Student: How does a nanobody grip a mostly helical surface where acidic and basic side chains lie among hydrophobic ones?

Tutor: It has to cover the hydrophobic patches while leaving buried polar groups with suitable partners. That is the problem posed by our target, a bacterial HEPN domain-containing protein. The structures and binding effects we discuss are computed predictions, not experimental findings.

Student: Here are the sequences, each numbered sequentially, with no antibody numbering scheme.

Target: MICYIHILTICAESPKLLYNAALFRVRNIFTGYDKEHRTENEVEVFQEVALLQRSYPNMHVRRVISYTHLEKMMRVTENADFFSGLPRQTAQQMVKQSVTDFKNWLASLREYKKHTRKVSG

Starting nanobody: QVQLQESGGGLVQPGGSLRLSCAASGTTSKIYLLGWYRQAPGKERELVASIYGERRIEYAESVEGRFTISRDNVKNTLYLQMNSLKPEDTAMYYCRDDYYGSWGQGTQVTVSS

Modelled complex:
Amino acid sequence: MICYIHILTICAESPKLLYNAALFRVRNIFTGYDKEHRTENEVEVFQEVALLQRSYPNMHVRRVISYTHLEKMMRVTENADFFSGLPRQTAQQMVKQSVTDFKNWLASLREYKKHTRKVSG
Amino acid sequence: QVQLQESGGGLVQPGGSLRLSCAASGTTSKIYLLGWYRQAPGKERELVASIYGERRIEYAESVEGRFTISRDNVKNTLYLQMNSLKPEDTAMYYCRDDYYGSWGQGTQVTVSS
């Protein structure tokens, strides 16, 4: 494993850390949405949602958080991975990719459930 | 459920200082989003200062530069240092957990000659 450091702009691990931090939030918002008894991770993430919506009252977070809302949430919470020194476009792309990948996973899950529901009746 | 208990209010002359404390108990979950609110007689309750985590801090415009919010995560305690107090700061001050929506009982701050 080689980490290229060029004026603090390139490290292979830093984009992965941001991607995972973003995906963690996407997943916990999805699983904790309208949930009566949230896990510790869900409570942590929904406190970030509360801060976002107080800071920007027009941003109503849905069960699958949008890229726009997630990016703003990571900014208002001053997420360390988001502000790790990555170029702005790279950071935005990693956050966007996490939302895209989660939506793709959901689409795959819906296809599986359609098959399972068809088999059951 | 989160229980909040404020302390440190009192009577102080204009230009004086007070330090409010808010002890949080009743949960093992980390409480990241806490705030101080105040309600003067005949007015709506308003946000004075809030803190998310350790460093994301917001102040009402009327108190910025005079009040300082801080927290001690080991003791699970929220603080409000109030300097250069003015008569218009007279109010009941409340601690709130903005996620669970829990309020403390309040502590009175009176700034009068």

Each round alters the working design, the best so far. What does R56Y, in the nanobody's CDR2, do?

Tutor: It is predicted to weaken binding. R56 hydrogen-bonds to the backbone of the target's V76 and lies against its E78. The variant has no reliable pose, so the cause is uncertain, but a neutral ring may be a poor replacement for a flexible cation beside a glutamate.

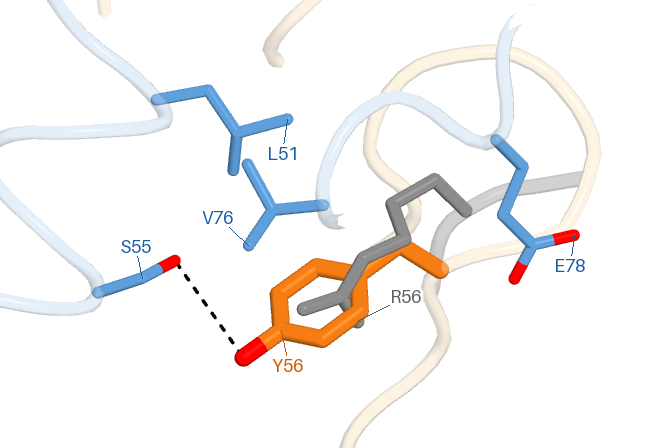
R56Y near target L51, S55, V76 and E78, with the old side chain gray, the new one orange and target residues blue. These views use one predicted model apiece and draw its polar contacts as dashes; only those that persist from model to model count as bonds in the text.

Student: What about Y32I/Y99M, in CDR1 and CDR3?

Tutor: That pair is far less likely to bind, by the model. Y32 rests against target E44 and Q47 and makes a backbone hydrogen bond to Q47. Y99 hydrogen-bonds to target R38 and covers V43, F46 and Q47. The variant cannot be placed with confidence, and this round cannot divide the blame between the substitutions.

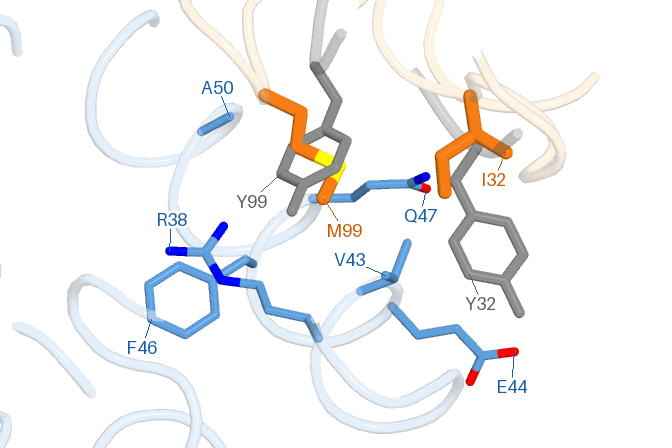
Y32I/Y99M with target R38, V43, E44, F46, Q47 and A50.

Student: And L33Y, in CDR1?

Tutor: It is predicted to diminish binding. L33 hydrogen-bonds through its backbone to target Q47, while its side chain meets the target's A50 and L51. No dependable pose emerges, though I suspect tyrosine is too bulky for that hydrophobic spot.

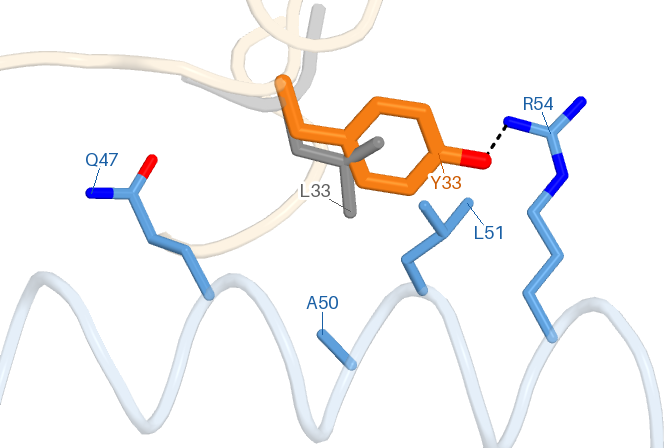
L33Y beside target Q47, A50, L51 and R54.

Student: How does L33D fare?

Tutor: This variant is predicted to bind much more weakly, again with its placement unresolved. Aspartate would put a charge where leucine covers target A50 and L51, and stripping water from a carboxylate is costly. Both results suggest that the position suits a medium-sized hydrophobic side chain.

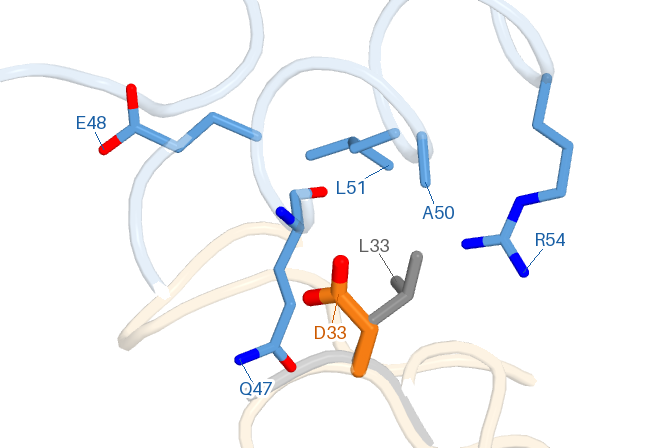
L33D laid onto the earlier design's pose, near target Q47, A50 and L51.

Student: What happens with Y52F, in CDR2?

Tutor: It is predicted to strengthen binding, and it enters the working design. Y52 hydrogen-bonds to target E48 and sits against E48, L51 and T77. Phenylalanine gives up the hydrogen bond, keeps those neighbours and adds contact with Q47. The ring seems to be the useful part; perhaps the hydroxyl's bond does not repay the cost of leaving water.

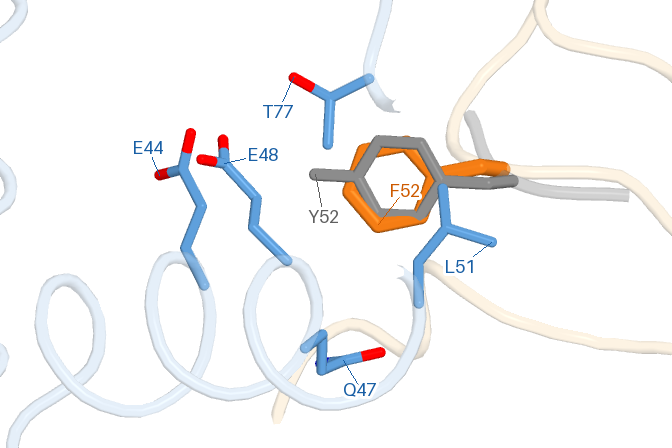
Y52F among target Q47, E48, L51 and T77.

Student: And Y99D, in CDR3?

Tutor: Binding is predicted to weaken sharply. Y99 spans target F46 and Q47 and hydrogen-bonds to R38, whereas the variant yields no trustworthy pose. Aspartate can pair with arginine in principle, but here it is probably too short, and it offers little surface to F46.

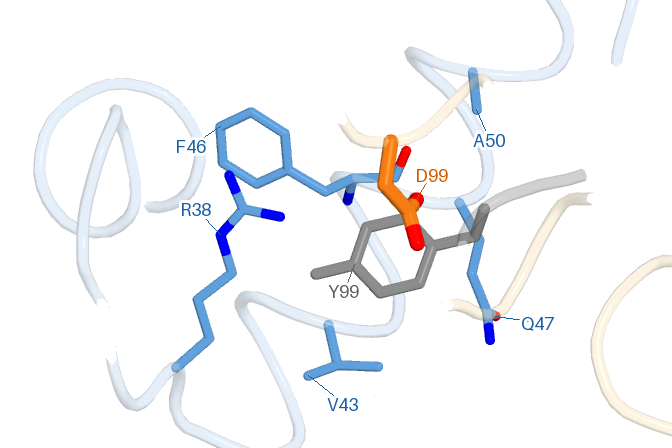
Y99D near target R38, V43, F46 and Q47.

Student: What does G53K do in CDR2?

Tutor: It is predicted to boost binding, so it joins Y52F in the working design. Glycine has no lasting contact with the target. Lysine lies along target E44 and forms salt bridges with E44 and E48. It also approaches the target's positively charged R25, but attraction to the glutamates appears to outweigh that repulsion.

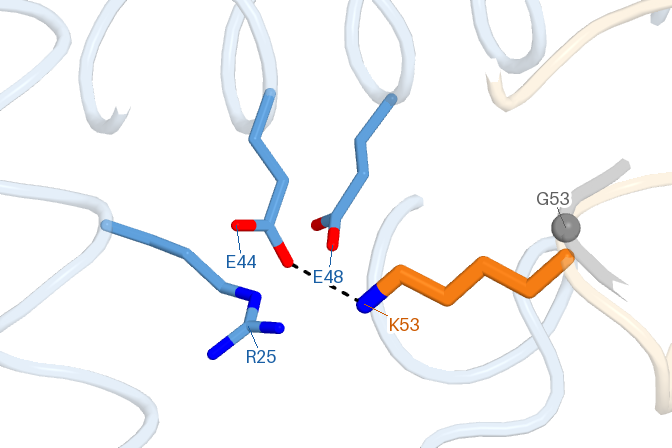
G53K with target R25, E44 and E48.

Student: How about Y99F?

Tutor: By the model, that variant is less likely to bind. The ring still meets target F46 and Q47 and now touches A50, but the hydrogen bond to R38 and the contact with V43 are gone. This hydroxyl seems valuable, unlike the one at nanobody position 52, so each tyrosine has to be judged in its own surroundings.

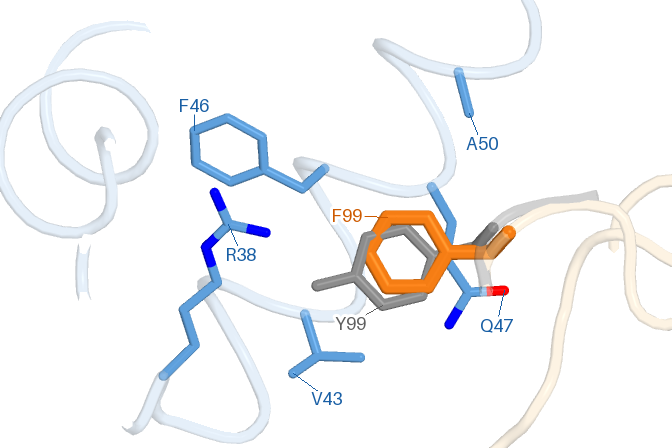
Y99F beside target R38, V43, F46, Q47 and A50.

Student: What about its CDR3 neighbour, with D98K?

Tutor: It is predicted to diminish binding greatly. D98 forms a salt bridge with target R54. The model cannot settle on a pose for the variant, but the likely explanation is that reversing the charge turns attraction into repulsion.

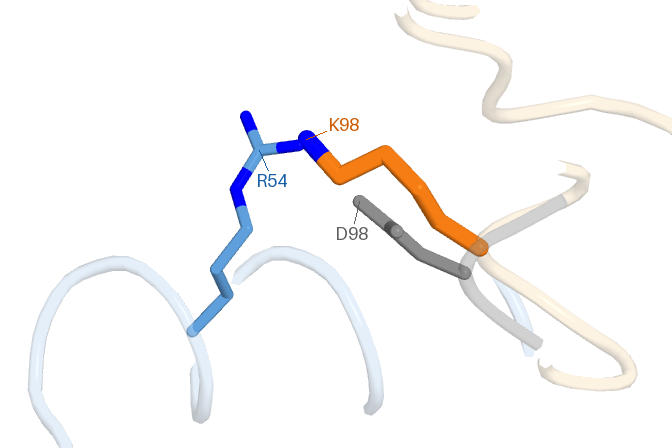
D98K laid onto the earlier design's pose, beside target R54.

Student: And S50E/R56H, both in CDR2?

Tutor: Together they are predicted to weaken binding severely. E50 replaces serine's hydrogen bond to target R54 with a salt bridge, and H56 keeps the bond to the V76 backbone, touching target L51 but no longer E78. Elsewhere, the nanobody's E58 loses its own salt bridge to R54, and its R96 comes near that like charge. The new pairing may simply displace an existing one, though neither substitution can be singled out.

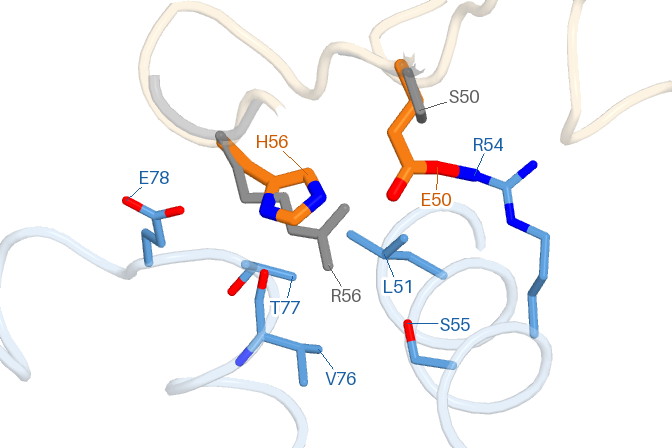
S50E/R56H with target L51, R54, V76 and E78.

Student: What does R56K do by itself?

Tutor: Predicted binding is about the same, and the working design keeps arginine. Lysine loses the hydrogen bond to the target's V76 backbone, but it rests against V76 and E78 and forms a salt bridge with E78. The exchange looks even. Set beside the tyrosine result, it suggests that a long, positive side chain suits this position.

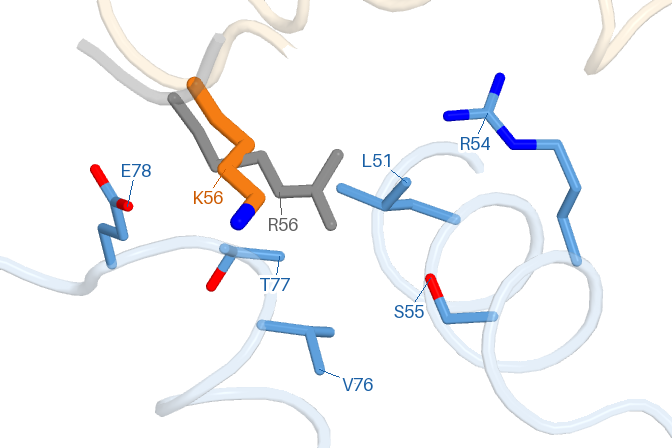
R56K near target V76, T77 and E78.

Student: How does Y99T turn out?

Tutor: It is predicted to bind far more weakly. Threonine touches and hydrogen-bonds to target Q47, but tyrosine's contacts with R38, V43 and F46 disappear. The nanobody's K53 also loses its salt bridge to E48, its close fit against E44 and its proximity to R25. A hydroxyl on a short side chain apparently cannot stand in for one at the end of a ring.

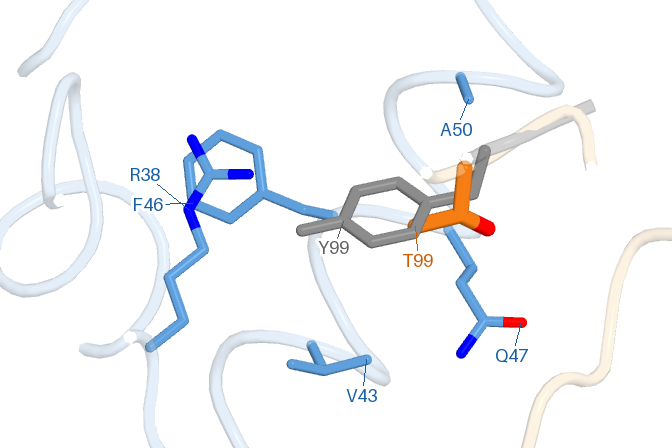
Y99T with target R38, V43, F46 and Q47.

Student: What about I31V/S50G, in CDR1 and CDR2?

Tutor: The model makes this pair less likely to bind. Position 31 only grazes target Q47 with either side chain. Glycine at 50 loses serine's hydrogen bond to target R54, and the nanobody's K53 no longer lies against E44 or near R25. The missing hydrogen bond is a plausible cause, but the two substitutions are not separated.

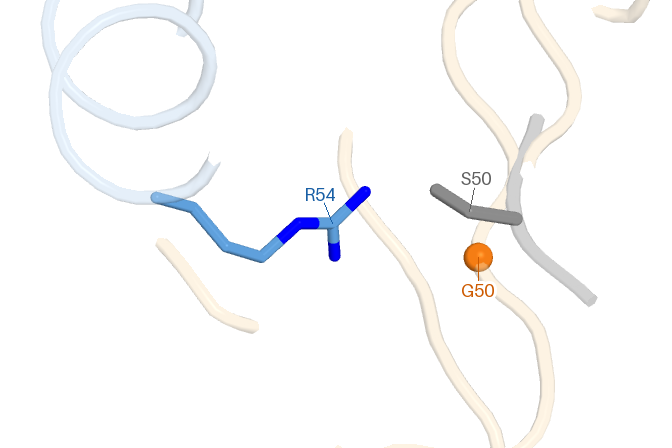
S50G beside target R54.

Student: And G101K, in CDR3?

Tutor: That substitution is predicted to strengthen binding, and it is carried forward with Y52F/G53K. Neither glycine nor lysine holds a steady contact with the target here, so the contacts do not explain the gain.

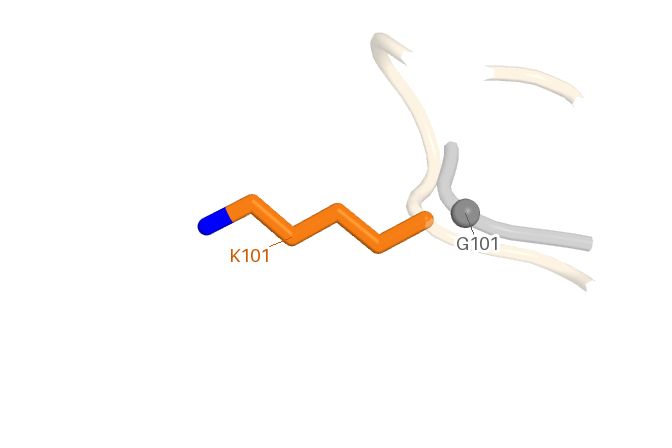
G101K, with no target residue close enough to be drawn.

Student: What happens with S50K?

Tutor: The variant is much less likely to bind, by the model, and its pose is uncertain. Serine hydrogen-bonds to target R54, while lysine would bring a longer, positive side chain up to that arginine. Repulsion and crowding are both reasonable guesses.

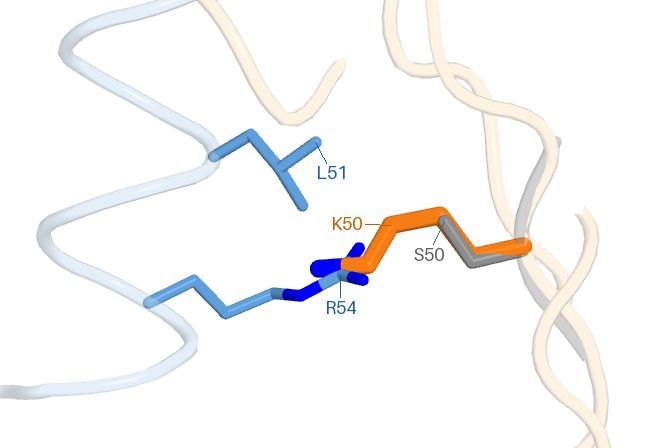
S50K laid onto the earlier design's pose, near target L51 and R54.

Student: How does Y99M do on its own?

Tutor: It is predicted to diminish binding substantially. Methionine lies against target V43, F46 and Q47 but makes no hydrogen bond to R38. The nanobody's R56 also shifts toward V76, away from target L51 and R54. Hydrophobic contact alone seems insufficient at position 99. This substitution could account for the earlier Y32I/Y99M result, which leaves the effect of Y32I unknown.

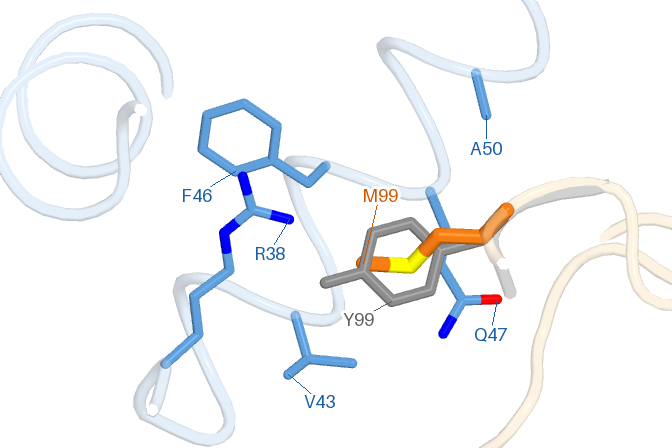
Y99M near target R38, V43, F46 and Q47.

Student: And S29D/R55S, in CDR1 and CDR2?

Tutor: The pair is predicted to boost binding, and both substitutions are kept. D29 settles against target V43, which serine only brushes. The nanobody's R55 hydrogen-bonds to the backbone of target E78, whereas serine there makes just glancing contact. That trade does not clearly explain the improvement, and neither substitution can take the credit alone.

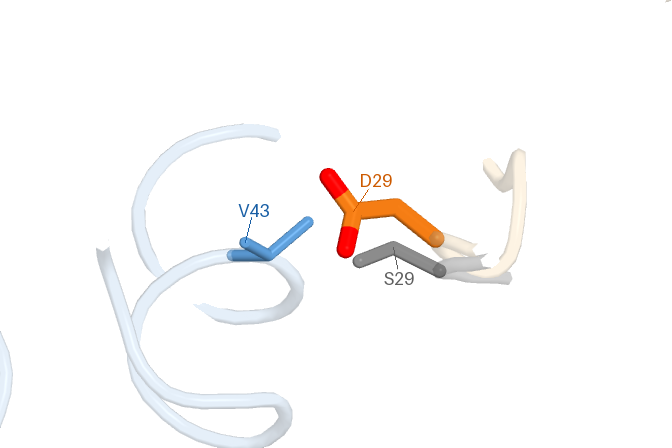
S29D beside target V43.

Student: Which design comes out best overall?

Tutor: The one carrying S29D/Y52F/G53K/R55S/G101K. It is predicted to bind much more tightly than the starting nanobody, and its interface is modelled with confidence.

Final nanobody: QVQLQESGGGLVQPGGSLRLSCAASGTTDKIYLLGWYRQAPGKERELVASIFKESRIEYAESVEGRFTISRDNVKNTLYLQMNSLKPEDTAMYYCRDDYYKSWGQGTQVTVSS

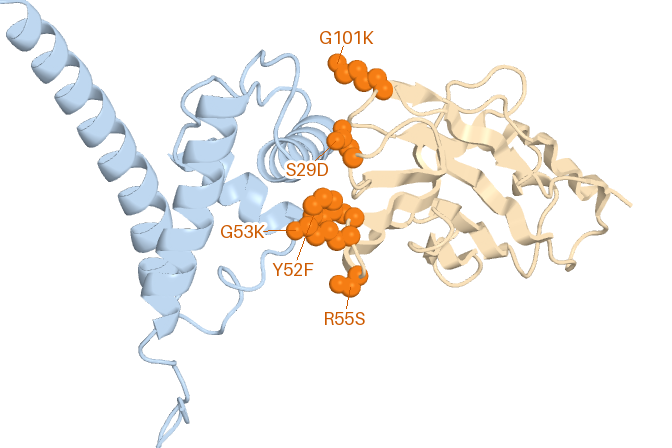
The whole final complex, with the target pale blue, the nanobody pale orange and the side chains that differ from the start as orange spheres.

Student: So what does this target want from a binder?

Tutor: The predictions favor close coverage of the helix running from target V43 to R54. Target Q47 takes backbone hydrogen bonds from the nanobody's K30, Y32 and L33. Leucine at 33 suits target A50 and L51, and phenylalanine at 52 suits the patch around L51 and T77. Position 99 does best with tyrosine, whose ring covers target F46 and whose hydroxyl reaches R38.

Charges should match their local partners. The models favor lysine at 53 for target E44 and E48, and arginine or lysine at 56 beside E78. Target R54 is met by the nanobody's acidic D98 and E58 and its small, polar S50, with framework L47 alongside. K101 and the D29/S55 pair are also favored, for reasons that remain unclear.

The predictions argue against lysine at 50 or 98, facing target R54, against a bulky ring or an acid at 33, against tyrosine at 56, and against giving up either the ring or the hydroxyl of Y99.